# Shaping a Minibinder Against RatA

The target is the ribosome association toxin RatA from a Gammaproteobacteria bacterium.

Its sequence, possibly a single domain: MWLSVRRLIAGLLLMPATSLAGEILASSVEHEGDHYSLSVTALIDAPIEIVYQSITDFDNLAAINPAIEESELRSMPDAETQRVRSVIKVCILVFCKRIEQVQDVTMKAGYVIEAVVLPAHSDFRSGLARWQLTTRGTSTELLFTNTFEPDFWVPPVIGPWLIKRKLISEVAETAMYIEVKVK

The starting design, a helical minibinder of 71 residues: DDEDLDRAEAASMDAQIEFAASMDNDDERAAIVDGNEDGSDDSLRKRALFDRVQRTIVVYHRLAQRKAEQQ

The two are predicted to dock like this:
């Protein structure tokens, strides 16, 4: 009797009490050797201008992405390029590493952001990330893609699945932080 | 030596393959990785497979780091 009541109560406690959480609509991870391709589509319950402002505030990305420990706008090498340094905590099983990357970011028409890794200053041999935002009623759809080659070891069999789980968690938490800002 | 590193790498690969093959779905895999298994004999066996994955990765990483320091 108590186990049945506890399970029902635990079920209610395990369901989100708040309506604020990013919804992951689709995700995938593929790899060939050390080359990874990630994709996530998410729905963020916030206006597109707020989402865009949040993800382009390059000195403060740690406030909205729990994997980012440090972020800063380092320089503007030219009028259309912003050079961003970030330190990311990456945990593979019980091993956590601080991964540094430097990216050249361009903000393109239509709420598109593209970031190219600078391998000489990064723990990646290559990287191209893209954020595309689209209005969906009062919400924003985010399409995030990232193609990269790590300069660190990834477990070959379980690694892609672990990366996918991490990506889903990071996008959902980022969406939640942005949603909280608009109340 | 190089033979020890090769054996550790192979052991890590074998452990990962065995763990991945033991899973029926992503929810079950997540439960094992997160430590939320249901305590059945099957889930405890899968926990042991995951623990081996972790141990073999530690051994491999330690040997690879030692070899790099000797170069």

The target's site is largely hydrophobic. It comprises Leu93 to Phe95, a loop bearing Trp153, Pro155, Pro156 and Val157, and a helical stretch from Ile158 to Ile168.

All structures and binding outcomes here are computer predictions, not measurements. Each round applies two swaps to the incumbent, the best design so far. Swaps are always in the binder, and residues numbered above 71 are always the target's.

## Round 1: Arg29Glu and Tyr60Trp

Binder Arg29 rests against target Trp161, and Tyr60 against Trp153. What do Arg29Glu and Tyr60Trp bring?

Predicted affinity falls. Glu29 hydrogen-bonds to Trp161 and Trp60 additionally reaches Pro156, so the contacts do not explain the loss.

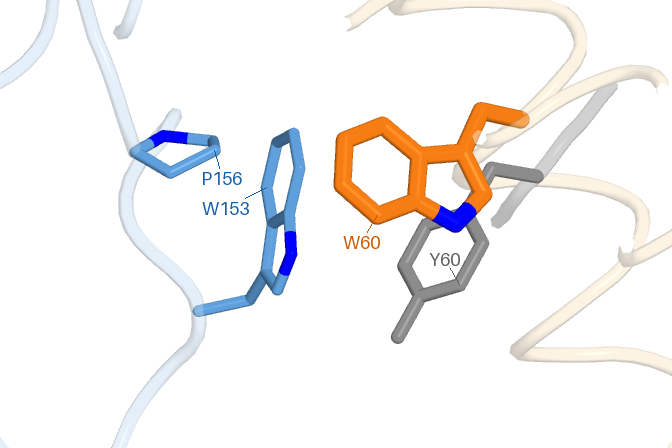
Tyr60Trp, with the old side chain gray, the new one orange, and target Trp153 and Pro156 blue. In every panel, a dashed line is a polar contact in that particular model; the discussion ignores those that don't recur across predictions.

## Round 2: Gln16Asp and Ile57Ser

Gln16, in helix 1, hydrogen-bonds to the backbone of Val157 and Ile158. Ile57, in helix 3, meets Phe95, Trp153 and Pro155. How do Gln16Asp and Ile57Ser fare?

The predicted loss is large, and the binder cannot be reliably placed. Aspartate lacks glutamine's reach and amide, while serine sheds hydrophobic bulk, so either could be responsible.

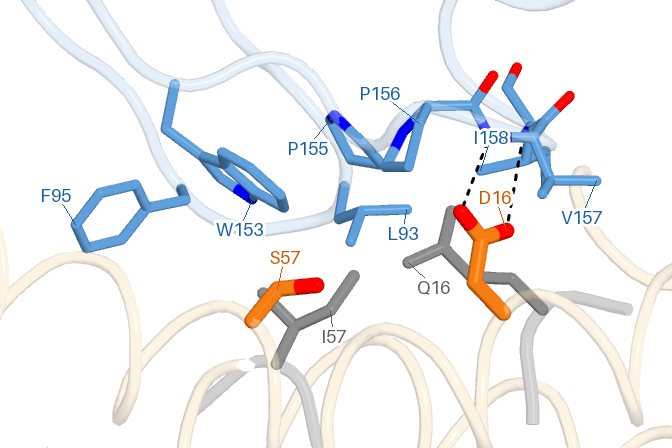
Gln16Asp and Ile57Ser near target Phe95, Trp153, Val157 and Ile158.

## Round 3: Gln16Leu and Arg29Leu

With Gln16 bonded to the target backbone and Arg29 against Trp161, what follows from Gln16Leu and Arg29Leu?

The design is predicted to bind far more weakly, and its position is uncertain. Leucine's side chain cannot make hydrogen bonds, a plausible cause at position 16, though neither swap is isolated.

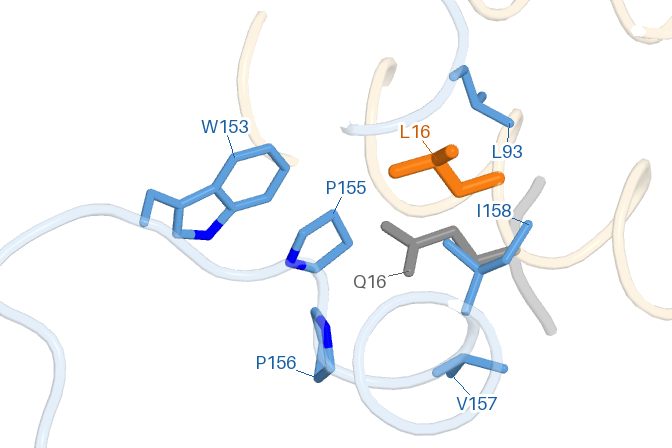
Gln16Leu beside target Pro155, Val157 and Ile158.

## Round 4: Ile17Ala and Asp34Pro

Ile17 grazes Val157, and Asp34 forms a salt bridge with Arg165. Where do Ile17Ala and Asp34Pro leave the design?

It comes out behind in the prediction. Ala17 still grazes Val157, but the salt bridge disappears and Arg29 leaves Trp161. Besides removing a charge, proline may distort helix 2.

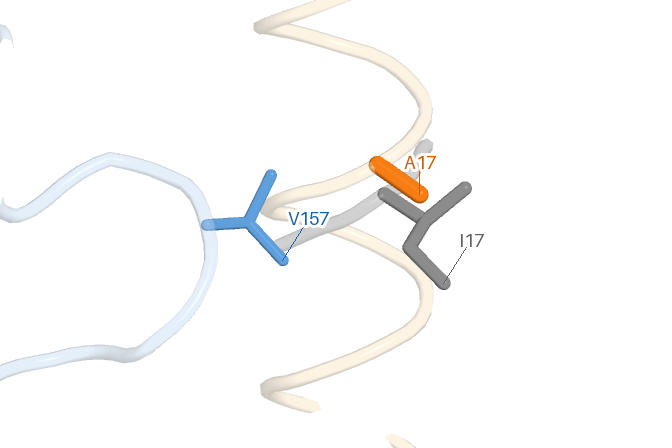
Ile17Ala next to target Val157.

## Round 5: Arg29Met and Ala30Phe

Arg29 and Ala30, in helix 2, both lie against Trp161. What happens with Arg29Met and Ala30Phe?

Predicted affinity rises, and this design replaces the start as incumbent. Met29 keeps Trp161, Phe30 lies along Arg165, and Ile57 gains Leu93. The more hydrophobic pair probably covers the target helix better.

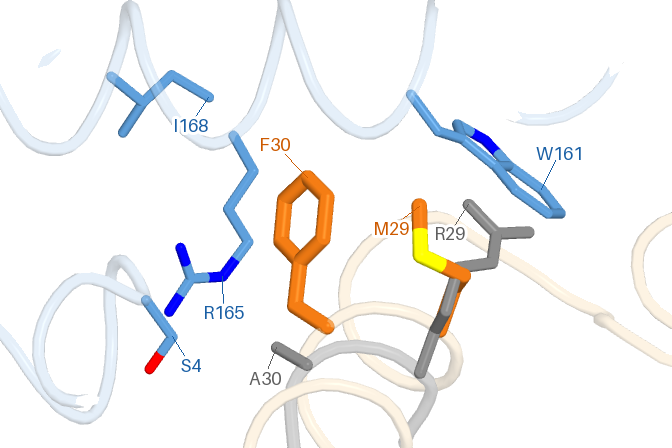
Arg29Met and Ala30Phe with target Trp161, Arg165 and Ile168.

## Round 6: Asn36Gln and Tyr60Ile

Loop residue Asn36 has no lasting target contact, while Tyr60 meets Trp153. What is the effect of Asn36Gln and Tyr60Ile?

The prediction is about level, so the incumbent stays. Ile60 retains Trp153, although Met13 loses Val157 and Ile57 loses Pro155. Position 60 apparently needs no aromatic ring.

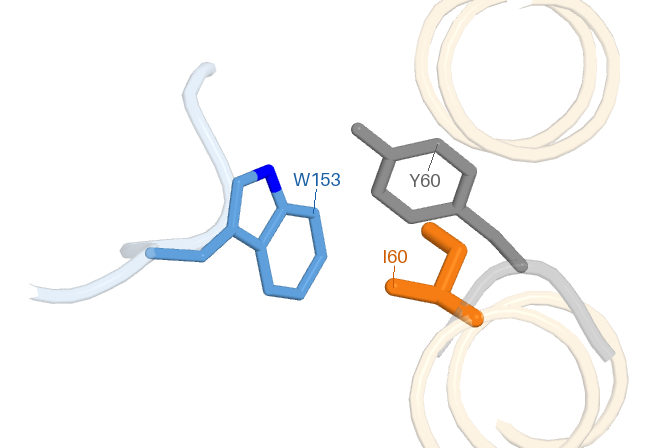
Tyr60Ile beside target Trp153.

## Round 7: Asp26Thr and Tyr60Trp

Asp26, in helix 2, hydrogen-bonds to Trp161 and pairs with Lys164, and Tyr60 touches Trp153. How do Asp26Thr and Tyr60Trp compare?

They give a predicted loss. Thr26 only brushes Trp161, Trp60 stays on Trp153, and Ile57 loses Pro155. The missing polar bonds are a likely cause, though Trp60 has now featured in two losses.

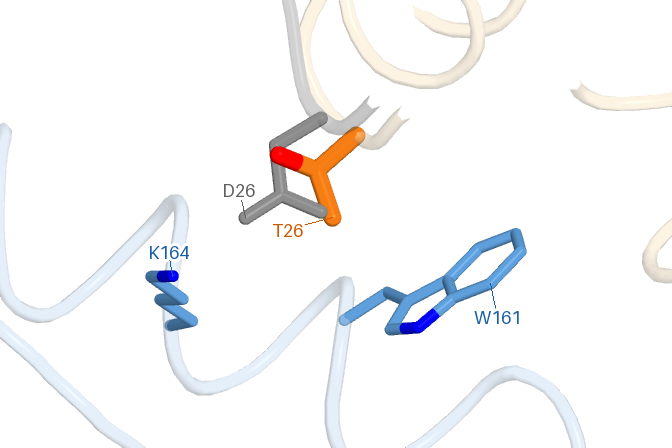
Asp26Thr with target Trp161 and Lys164.

## Round 8: Phe30Trp and Asn36Ile

Phe30 leans on Arg165, while Asn36 has no regular target partner. What comes of Phe30Trp and Asn36Ile?

The variant is predicted to bind more weakly. Trp30 reaches Ile168 as well as Arg165, and Ile36 remains unengaged. The contacts offer no clear explanation.

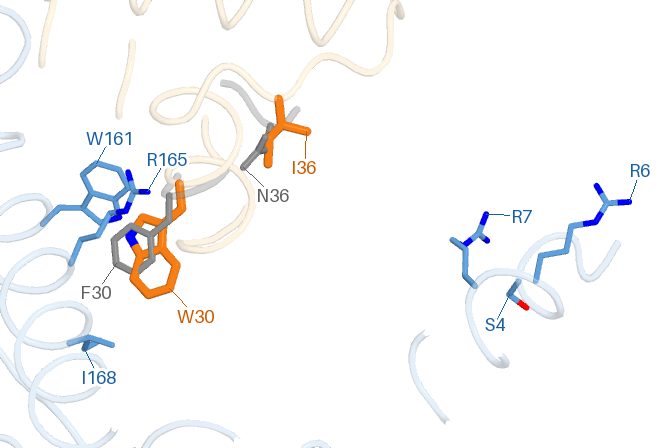
Phe30Trp and Asn36Ile with target residues including Trp161, Arg165 and Ile168.

## Round 9: Gln54Glu and Tyr60Arg

In helix 3, Gln54 touches Leu93 and Tyr60 touches Trp153. What happens when Gln54Glu and Tyr60Arg introduce charges?

The pair comes out ahead in the prediction and is carried forward. Both positions keep their partners, while Met13 loses Val157. Arginine may form a cation–π interaction with Trp153, but neither swap can be credited alone.

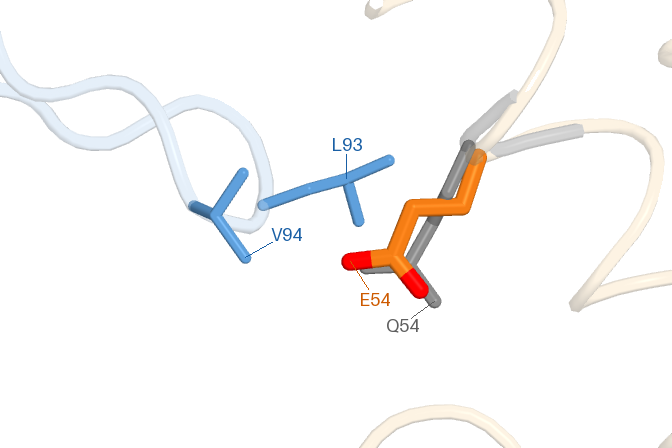
Gln54Glu near target Leu93 and Val94.

## Round 10: Ser12Lys and Phe30Tyr

Ser12, in helix 1, skims Trp153, and Phe30 rests on Arg165. How does the design respond to Ser12Lys and Phe30Tyr?

Predicted affinity falls steeply, leaving no trustworthy bound arrangement. Lysine might crowd Trp153, or tyrosine's hydroxyl might be costly to bury, but both ideas are conjecture.

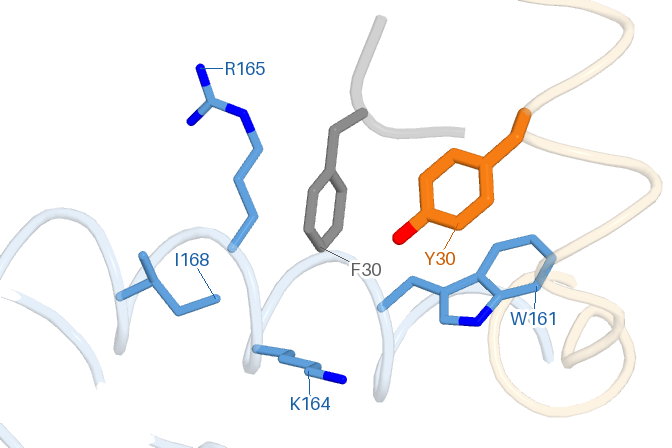
Phe30Tyr, overlaid on the earlier design's pose, with target Trp161, Lys164, Arg165 and Ile168.

## Round 11: Phe19Leu and Glu28Asp

Phe19, in helix 1, contacts Ile158 and Trp161, whereas Glu28, in helix 2, has no consistent target partner. What do Phe19Leu and Glu28Asp yield?

A predicted gain makes this the incumbent. Leu19 merely grazes Ile158 and Asp28 stays unengaged, yet Asp26 settles against Trp161, Phe30 against Ile168 and Asp34 against Arg165. The smaller residue at 19 may let helix 2 sit closer, though its effect is not isolated.

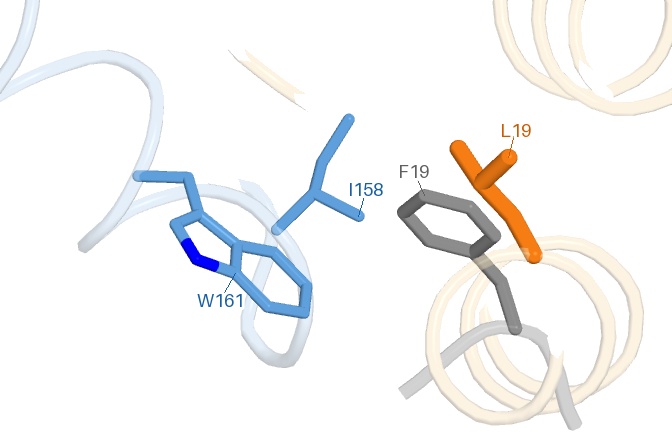
Phe19Leu beside target Ile158 and Trp161.

## Round 12: Asp34Ser and Glu54Ile

Asp34 pairs with Arg165, and Glu54 lies against Leu93. Which way do Asp34Ser and Glu54Ile move the prediction?

Predicted affinity falls. Ile54 adds Ile92, but Ser34 hardly reaches Arg165. Trp161 gains Val33 while losing Ala20, Met23 and its hydrogen bond to Asp26. The added packing seemingly cannot offset these losses and the broken salt bridge.

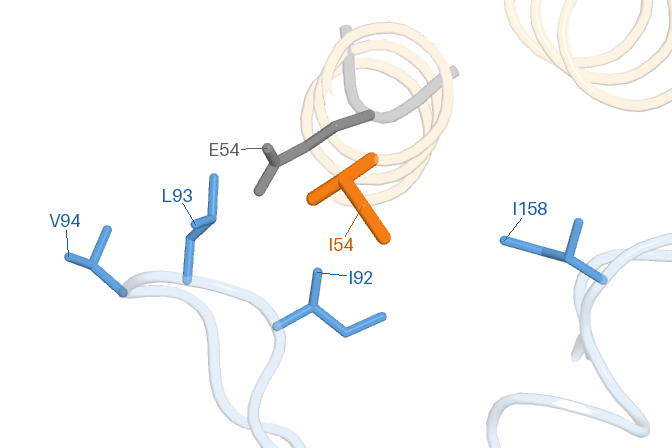
Glu54Ile among target Ile92, Leu93, Val94 and Ile158.

## Round 13: Met23Ile and Ile57Tyr

Loop residue Met23 touches Trp161, and Ile57 meets Leu93, Trp153 and Pro155. What results from Met23Ile and Ile57Tyr?

Predicted affinity is essentially unchanged, and neither swap is kept. Ile23 holds Trp161 and Tyr57 adds Ile92 and Phe95, but Phe30 loses Trp161. These changes may cancel.

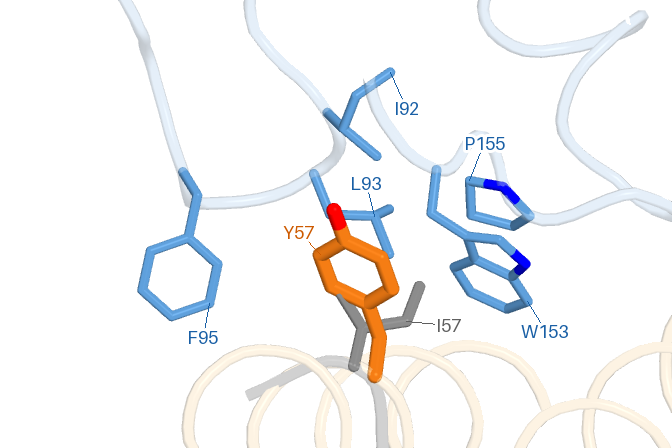
Ile57Tyr with target Ile92, Leu93, Phe95, Trp153 and Pro155.

## Round 14: Glu9Asn and Arg60Gly

Glu9, in helix 1, brushes Trp153, and Arg60 lies against it. How do Glu9Asn and Arg60Gly turn out?

They come out behind in the prediction. Neither new residue maintains a target contact. Glycine probably leaves Trp153 less covered and may also loosen helix 3.

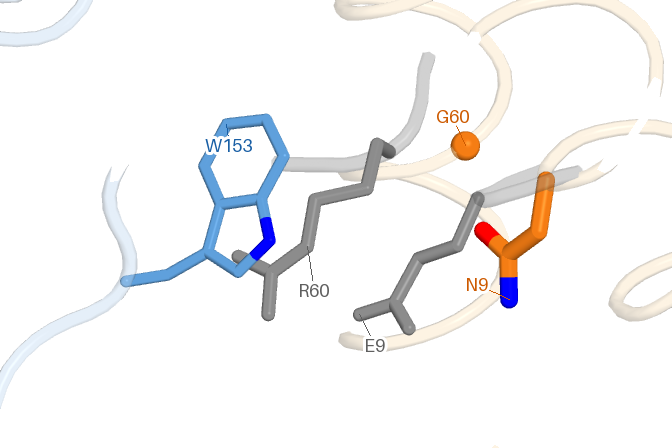
Arg60Gly and Glu9Asn around target Trp153.

## Round 15: Ala20Lys and Met23Ile

Ala20, in helix 1, and Met23 both sit against Trp161. What follows Ala20Lys and Met23Ile?

The result is a large predicted loss. Lys20 instead meets Phe95 and hydrogen-bonds to Val94's backbone, while Ile23, Asp26 and Phe30 no longer pack against Trp161. Since Ile23 seemed tolerated in round 13, the long, charged lysine probably displaces the binder.

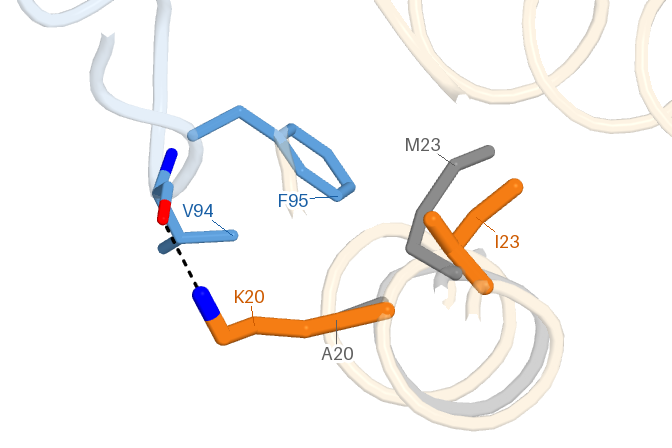
Ala20Lys and Met23Ile with target Val94 and Phe95, the old binder overlaid on the new pose.

## Round 16: Gln16Phe and Phe50Ala

Gln16 lies against Pro155 and bonds to the backbone of Val157 and Ile158, while Phe50, in helix 3, covers Leu93. What do Gln16Phe and Phe50Ala do?

Predicted affinity drops sharply, and no dependable placement emerges. Phenylalanine cannot replace glutamine's hydrogen bonds, and alanine likely uncovers Leu93, so both may contribute.

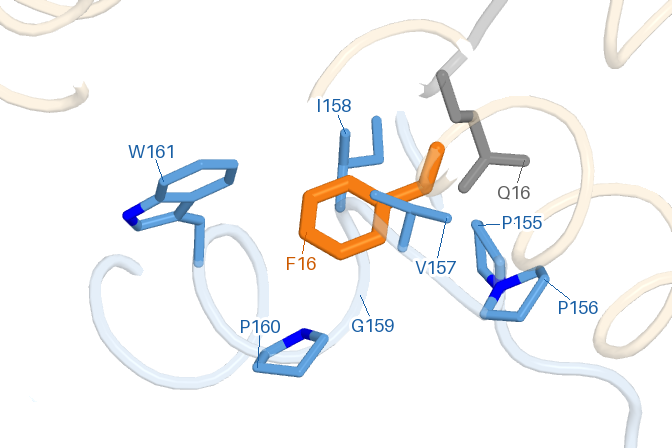
Gln16Phe, overlaid on the earlier design's pose, with target Pro155 through Trp161.

## What this target wants from a binder

The best design comes from round 11 and carries Phe19Leu, Glu28Asp, Arg29Met, Ala30Phe, Gln54Glu and Tyr60Arg. It is predicted to bind far more tightly than the start, with a confidently modelled interface.

Its sequence: DDEDLDRAEAASMDAQIELAASMDNDDDMFAIVDGNEDGSDDSLRKRALFDRVERTIVVRHRLAQRKAEQQ

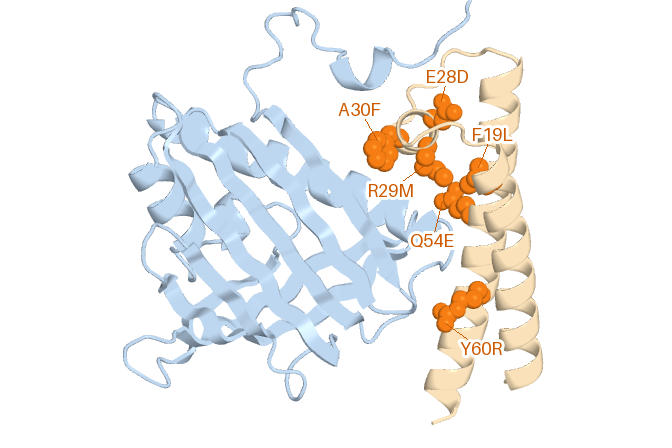
The final complex, with the target pale blue, the binder pale orange and side chains differing from the start as orange spheres.

Because swaps come in pairs, preferences at single positions are inferences. The predictions favor glutamine at binder position 16, hydrogen-bonded to the backbone of Val157 and Ile158. Every pair that replaces it gives a large predicted loss.

Around target Trp161, they favor a fitted hydrophobic cover of small Ala20, flexible Met23 and Met29, and aromatic Phe30, with leucine rather than phenylalanine nearby at 19. Acidic Asp26 and Asp34 complement target Lys164 and Arg165.

On helix 3, they favor hydrophobic Phe50, Ile57 and Val58 over the patch formed by Leu93, Phe95 and Trp153, supported by Glu54 and His61. Position 60 is best served by a side chain that reaches Trp153, such as arginine.

The predictions argue against removing either salt bridge, and against lysine at 20, tyrosine or tryptophan at 30, and glycine or tryptophan at 60. Extra contacts from a bulkier residue do not by themselves raise predicted affinity.